Q: The target is a response regulator receiver protein from Sphaerobacter: MQYSHAMKDVAMQFVLLDPNPDSAAEVRYVLSEAGHDVALATTIDEACRAAVLTSPDAVLVSTTATQIDVRLLRDKLQQLNYTGPILRIEPGME

The starting nanobody, numbered sequentially along its chain, is: QVQLQESGGGLVQAGGSLRLSCAASGSISSNDAMGWYRQAPGKQREFVAISFGPLTLYAGSVKGRFTISRDNAKNTVYLQMNSLEPEDTAVYYCNVQTSTGEYWGQGTQVTVSA

Backbone model:
Amino acid sequence: MQYSHAMKDVAMQFVLLDPNPDSAAEVRYVLSEAGHDVALATTIDEACRAAVLTSPDAVLVSTTATQIDVRLLRDKLQQLNYTGPILRIEPGME
Amino acid sequence: QVQLQESGGGLVQAGGSLRLSCAASGSISSNDAMGWYRQAPGKQREFVAISFGPLTLYAGSVKGRFTISRDNAKNTVYLQMNSLEPEDTAVYYCNVQTSTGEYWGQGTQVTVSA
Repeated sequence: MQYSHAMKDVAMQFVLLDPNPDSAAEVRYVLSEAGHDVALATTIDEACRAAVLTSPDAVLVSTTATQIDVRLLRDKLQQLNYTGPILRIEPGME
Repeated sequence: QVQLQESGGGLVQAGGSLRLSCAASGSISSNDAMGWYRQAPGKQREFVAISFGPLTLYAGSVKGRFTISRDNAKNTVYLQMNSLEPEDTAVYYCNVQTSTGEYWGQGTQVTVSA
């Protein structure tokens, strides 16, 4: 006998700011396997444009880029009415 | 303004368990992200786990051994650490990310002896 049950998980939308394509692909894979959508960005300006287009629940910043100015990113996102968190993440997560 | 206080660190033998707690004071929403990072001597601070709404993420090195959980009524996040290894030795930091800022605790030492 098979059961059908409603999925209670809510798919979330993320913007991932990671200039490194290999690490970005790893993070997107993990999140997509968990049922979430990820828009990729390599610069602060790209991340801001993606945030406008997708209205993300969170903006993720990879630590591998080394010199992303998170304060500048936050200021620009606030100007765009983004109210979610900015999460620092490391490539290779699960 | 958010202030964070970690507790629960200590010395434990390999294979043992510890439970870390981080209590947040100030204005915290259930939509804020809470998580754990760690820093071993001479190394960069690294991600351990994060809880944000239905999202739970773990570093690959701790998945299956560590469990993050959250009590929104107490503004507290927990890290249950099982099957500890000497490589888990580090100062563990609580982190909260809000729309207005990023906040860190002062850290709690975890030492895992062989």

A: All structures and binding effects here are computed predictions, not laboratory measurements.

Q: Could the binder mutations Ile50Val and Leu57Arg, both in CDR2, boost binding?

A: No, they likely reduce it. Ile50 packs on the target's Leu87, and Leu57 on its Leu31 and Met93. Shortening one hydrophobic side chain and charging the other may loosen that packing, but the variant has no reliable pose to confirm it.

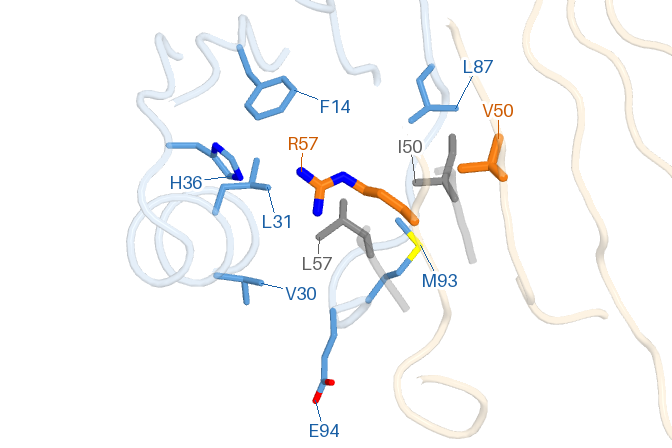
Leu57Arg and Ile50Val near the target's Leu31, Leu87 and Met93, with old side chains gray, new ones orange and target residues blue. In every panel, a dashed line is a polar contact in that particular model; the text counts only contacts that most of the models share.

Q: Is Tyr58Arg in CDR2, with Glu102Arg in CDR3, an upgrade over the baseline?

A: No, it's a predicted downgrade, with an uncertain pose. Tyr58 makes a backbone hydrogen bond with the target's Glu94. Glu102 forms a salt bridge with the target's Arg88, so reversing its charge plausibly turns attraction into repulsion.

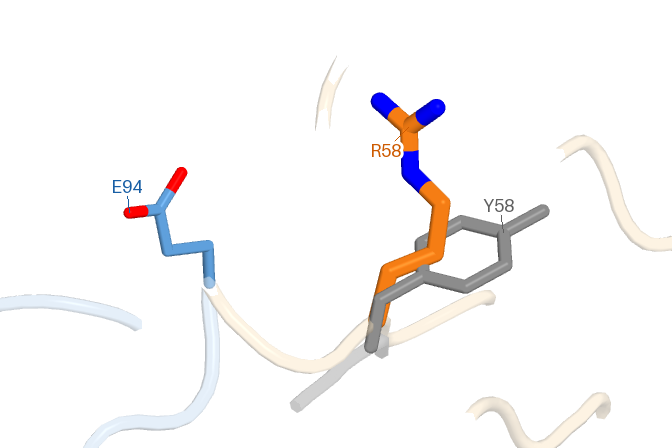
Tyr58Arg beside the target's Glu94.

Q: Do Leu57Ala and the CDR3 mutation Gly101Pro sacrifice binding strength?

A: Yes, predicted strength drops. Alanine has little reach toward the target's Leu31 and Met93, while proline restricts the backbone where Gly101 grazes the target's Arg74. Without a dependable pose, neither can be singled out.

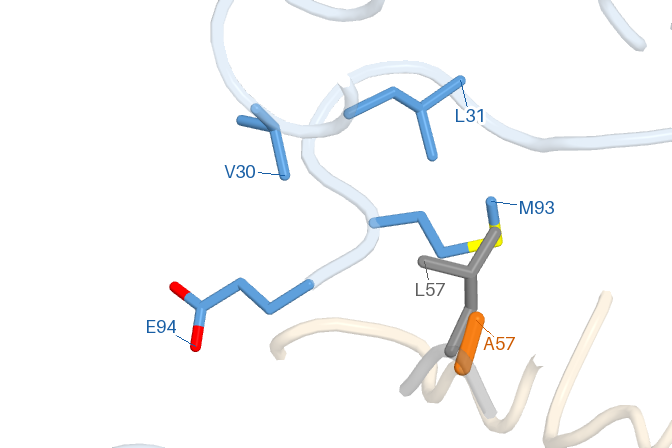
Leu57Ala near the target's Leu31 and Met93.

Q: What happens to affinity with Gly101Glu and Glu102Trp?

A: Predicted affinity falls. Position 101 gains a negative charge near the target's Arg74, but tryptophan cannot keep the salt bridge to its Arg88. That loss is a possible cause, though the new contacts are unresolved.

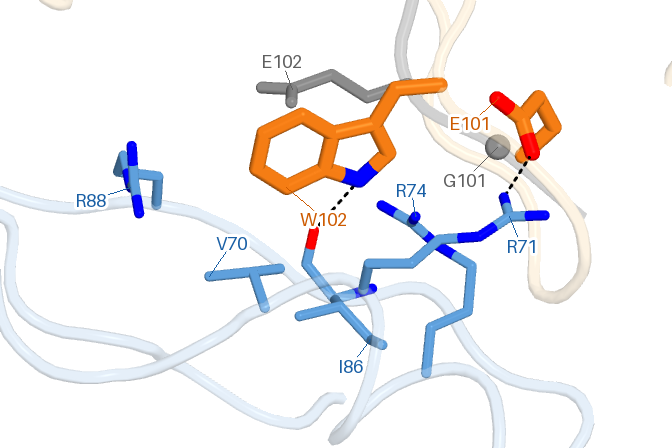
Glu102Trp and Gly101Glu near the target's Arg74 and Arg88.

Q: What are Pro54Thr and Tyr58Ile, both in CDR2, likely to do to binding?

A: Likely diminish it. Pro54 rests on the target's Met12, and isoleucine could in principle keep Tyr58's backbone bond to the target's Glu94. No clear pose emerges, so the contacts don't explain the drop.

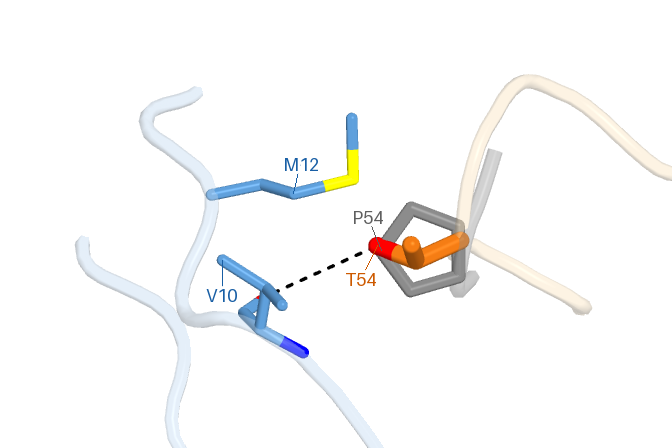
Pro54Thr beside the target's Val10 and Met12.

Q: What's the binding verdict on Leu57Val with Ser99Arg in CDR3?

A: Unfavorable: weaker predicted binding. Valine shortens the side chain facing the target's Leu31 and Met93. Ser99 lies against the target's Thr83, its backbone bonded to Gln78 there, and arginine may be too bulky, though the pose is unsettled.

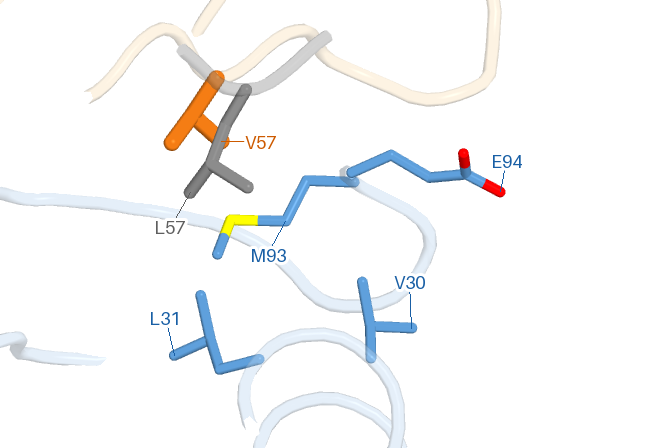
Leu57Val near the target's Leu31 and Met93.

Q: Could Pro54Gln with Leu57Val strengthen binding?

A: No, they likely weaken it. Both alter hydrophobic contacts, at the target's Met12 and at its Leu31 and Met93, but no trustworthy pose shows which matters.

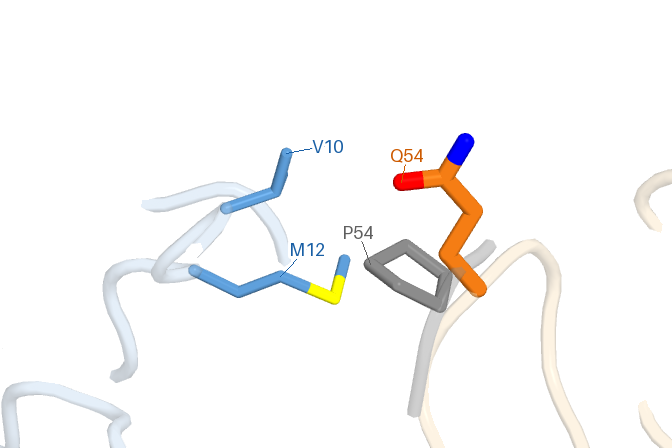
Pro54Gln beside the target's Val10 and Met12.

Q: Is Ile50Thr with Tyr58Arg an upgrade?

A: No, it's a computed downgrade, again without a firm pose. Threonine brings a hydroxyl to the hydrophobic contact with the target's Leu87, which may be costly, and arginine near the target's Glu94 brings no net gain in this pairing.

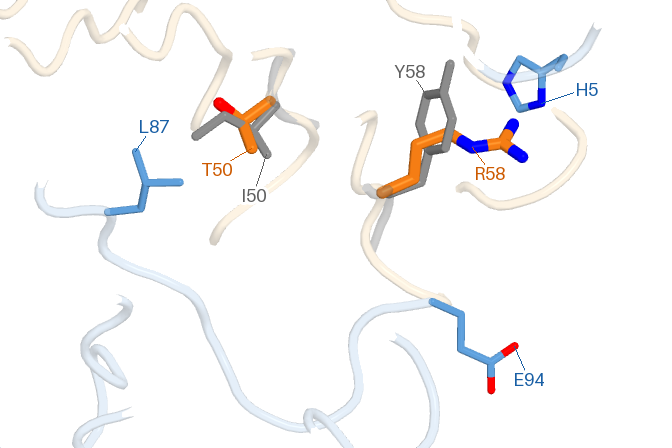
Tyr58Arg and Ile50Thr near the target's Glu94 and Leu87.

Q: Do Gln97Asp and Gly101Glu, both in CDR3, sacrifice binding strength?

A: No, predicted strength improves, and this becomes the baseline. Gln97 packs on the target's Ile86 and Leu87. Asp97 instead forms a salt bridge with the target's helical Arg74, hydrogen-bonds to the Ile86 backbone and packs on Pro85 and Ile86. The binder's Ala33 also gains contact with that Pro85, and its Thr100 a backbone bond to the target's Gln78. Glu101 only grazes Arg74, so the aspartate looks like the main contributor, though it is not tested alone.

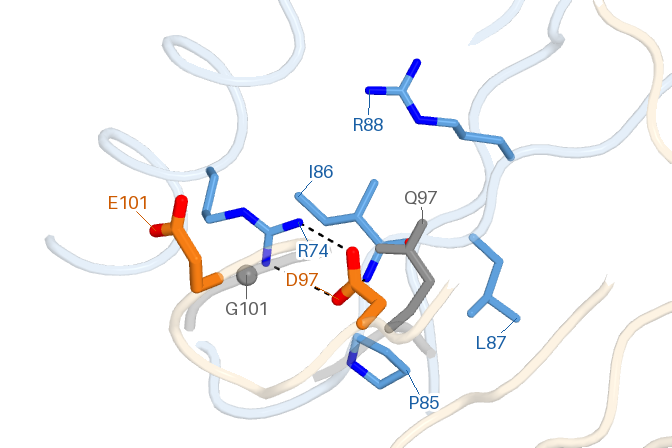
Gln97Asp and Gly101Glu near the target's Arg74, Pro85 and Ile86.

Q: What happens to affinity when Pro54Arg and Ser99Gly are introduced?

A: Predicted affinity rises, and both carry forward. Arg54 keeps the contact with the target's Met12 and extends to its Val10. Gly99 gives up packing on the target's Thr83, but its backbone now bonds to Arg74 as well as Gln78. Having no side chain may let the loop settle against that helix.

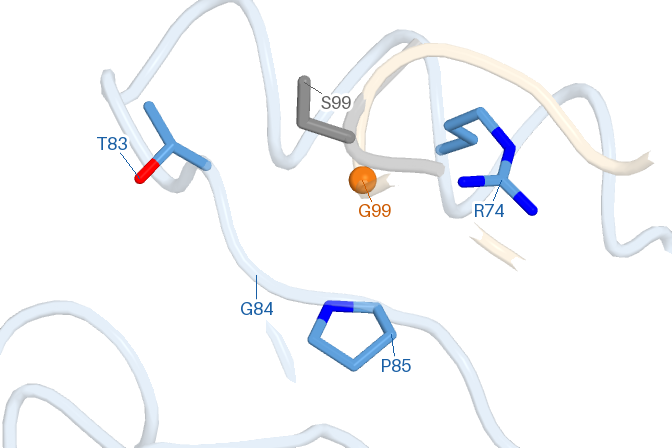
Ser99Gly near the target's Arg74 and Thr83.

Q: What are the CDR2 mutations Leu55Phe and Leu57Pro likely to do?

A: Likely enhance binding, so both join the baseline. Leu55 packs only on the target's Phe14, whereas Phe55 spans Met12, Phe14, Leu31 and Leu87, a hydrophobic patch suited to a broad ring. Pro57 leaves the target's Leu31 and just brushes Met93 and Glu94. The ring may take over packing from position 57 while proline steadies the loop.

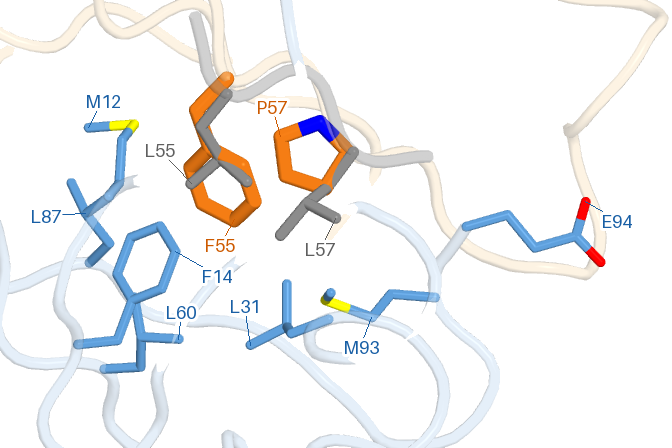
Leu55Phe and Leu57Pro near the target's Met12, Phe14, Leu31, Leu87 and Met93.

Q: What's the verdict on Pro57Ser with Glu101Asp?

A: Unfavorable: binding is predicted to weaken. Position 57 still skims the target's Met93 and Glu94, and position 101 its Arg74, so the contacts offer no explanation. Losing proline's rigidity is one possibility.

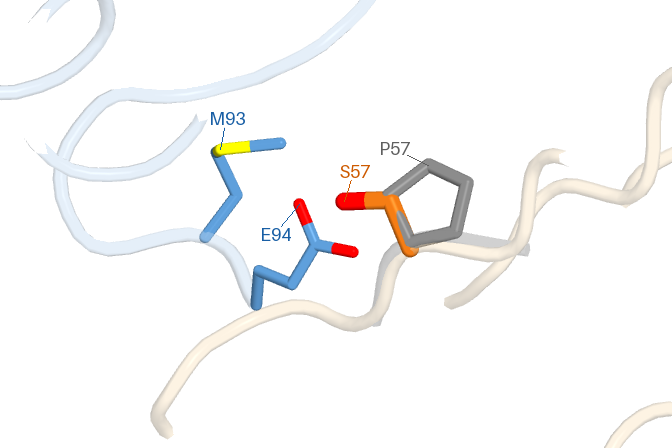
Pro57Ser beside the target's Met93 and Glu94.

Q: Could Thr56Ala and Pro57Leu in CDR2 boost binding?

A: No, they likely reduce it. Position 56 makes no lasting contact either way. Leu57 packs on the target's Ile89, Met93 and Glu94, and the binder's Phe47 gains Met93, but Phe52 and Phe55 both lose the target's Leu87. Packing at the edge seems a poor trade for that central contact.

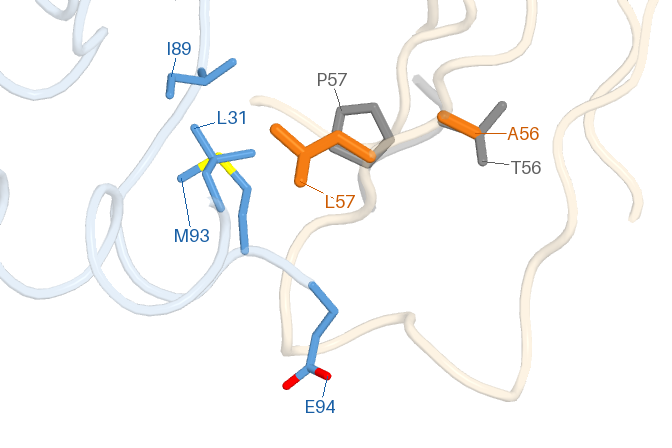
Pro57Leu and Thr56Ala near the target's Ile89, Met93 and Glu94.

Q: Is Phe52Leu with Pro57Arg, both in CDR2, an upgrade?

A: No, it's a large predicted downgrade, with no convincing pose. Phe52 covers the target's Met12, Asp57, Ala58, Pro85 and Leu87. Leucine is hydrophobic too, but may be too small to fill that site, and the proline is lost at the same time.

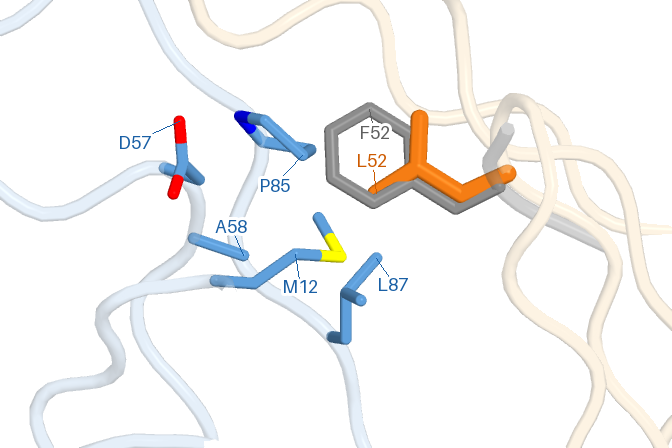
Phe52Leu, laid onto the baseline's pose, near the target's Met12, Ala58, Pro85 and Leu87.

Q: Do Phe52Leu and Phe55His sacrifice binding strength?

A: Yes, heavily, according to the predictions. Both phenylalanines pack on the target's Met12 and Leu87. A smaller leucine and a more polar histidine probably cover that surface poorly, although the variant cannot be placed reliably.

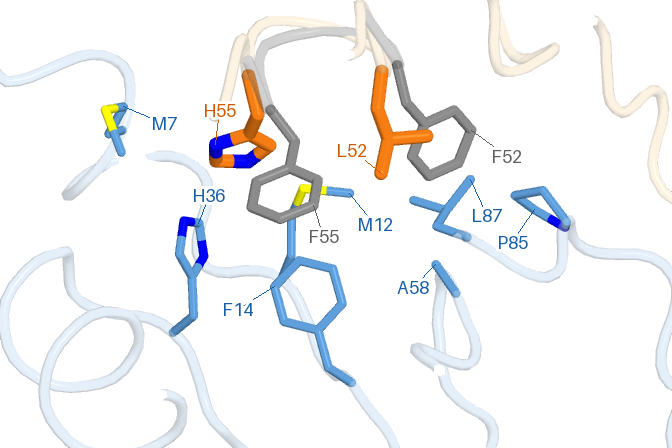
Phe55His and Phe52Leu, laid onto the baseline's pose, near the target's Met12, Phe14 and Leu87.

Q: What happens to affinity with Phe52Arg and Tyr58Asp?

A: Predicted affinity falls sharply. The pose is uncertain, but arginine would put a charge in a largely hydrophobic site, and aspartate would sit near the like-charged Glu94 of the target.

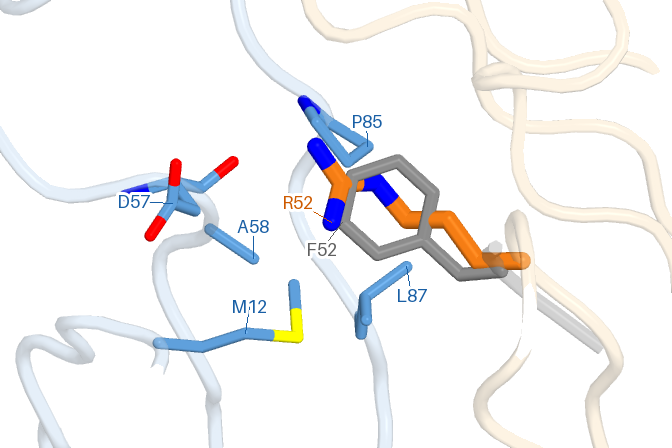
Phe52Arg, laid onto the baseline's pose, near the target's Met12, Asp57, Ala58 and Leu87.

Q: What are Phe52His and Pro57Leu likely to do?

A: Likely diminish binding greatly. His52 bonds to the backbone of the target's Asp57 but keeps only Pro85 as a packing partner. Leu57 reaches the target's Leu31, and Phe55 trades Leu87 for His36. The binder's Tyr58 and Gly60 also lose backbone bonds to the target's Glu94 and Gly92, suggesting a wider shift.

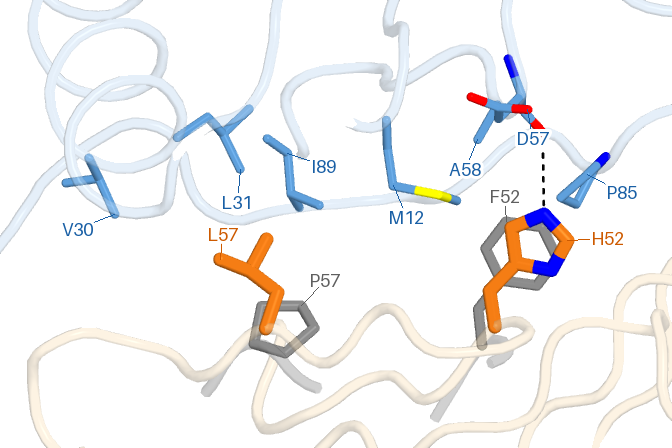
Phe52His and Pro57Leu near the target's Met12, Leu31, Asp57 and Pro85.

Q: What's the verdict on Ala33Ser in CDR1 with Gly99Thr?

A: Unfavorable: weaker binding is expected. Ala33 packs on the target's Pro85, while the more polar serine only grazes Pro85 and Leu87. Thr99 packs on the target's Thr83 and keeps the Gln78 bond but loses the one to Arg74, resembling the original serine. The binder's Phe47 gains the target's Met93, apparently without compensating.

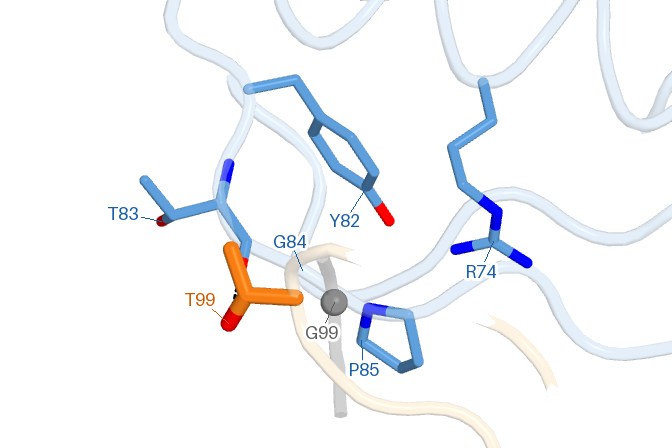
Gly99Thr near the target's Arg74 and Thr83.

Q: Could Phe52Tyr with Glu102Asp boost binding?

A: No, binding likely stays about level, and the baseline stands. Tyr52 retains packing on the target's Met12, Ala58, Pro85 and Leu87 and bonds to its Asp57 backbone. Asp102 keeps the salt bridge to the target's Arg88, and Arg54 adds a bond to its Val10 backbone. Preserving the ring and the charge seems sufficient, with no net benefit from the extra bonds.

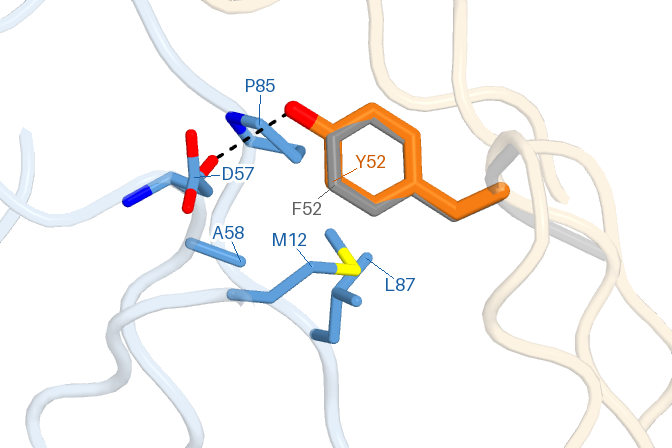
Phe52Tyr near the target's Met12, Asp57, Ala58, Pro85 and Leu87.

Q: Which design comes out best?

A: The one carrying Pro54Arg, Leu55Phe, Leu57Pro, Gln97Asp, Ser99Gly and Gly101Glu. It is predicted to bind far better than the start, with a confidently modelled interface.

Its sequence is: QVQLQESGGGLVQAGGSLRLSCAASGSISSNDAMGWYRQAPGKQREFVAISFGRFTPYAGSVKGRFTISRDNAKNTVYLQMNSLEPEDTAVYYCNVDTGTEEYWGQGTQVTVSA

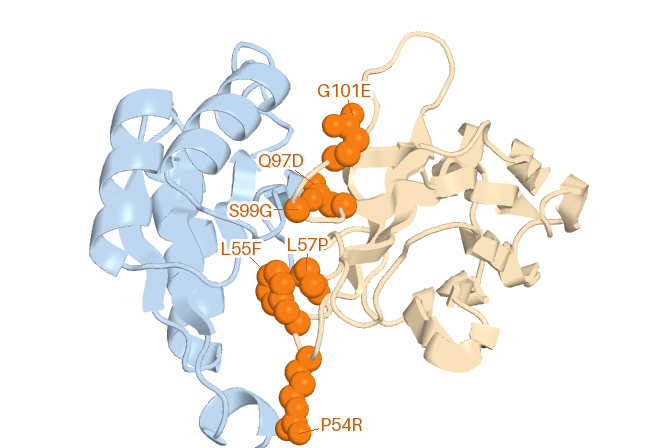
The final complex, with the target pale blue, the binder pale orange and side chains that differ from the start as orange spheres.

Q: What does this target want from a binder?

A: The predictions favor large aromatic side chains at binder positions 52 and 55, covering the target's hydrophobic surface around Met12, Phe14 and Leu87, supported by Ile50 and Ala33. Phenylalanine suits both positions, and tyrosine is tolerated at 52. They also favor acidic residues at 97 and 102, facing the target's Arg74 and Arg88, and glycine at 99, whose backbone bonds to Arg74 and Gln78. Alongside Phe55, proline is preferred at 57. Backbone bonds from the binder's Tyr58 and Gly60 hold the target's Glu94 and Gly92.

The changes to avoid are smaller or charged residues at 52, loss of the negative charge at 102, bulk at 99, and extra edge packing that costs contact with the target's Leu87. Because the mutations come in pairs, these individual preferences remain inferences.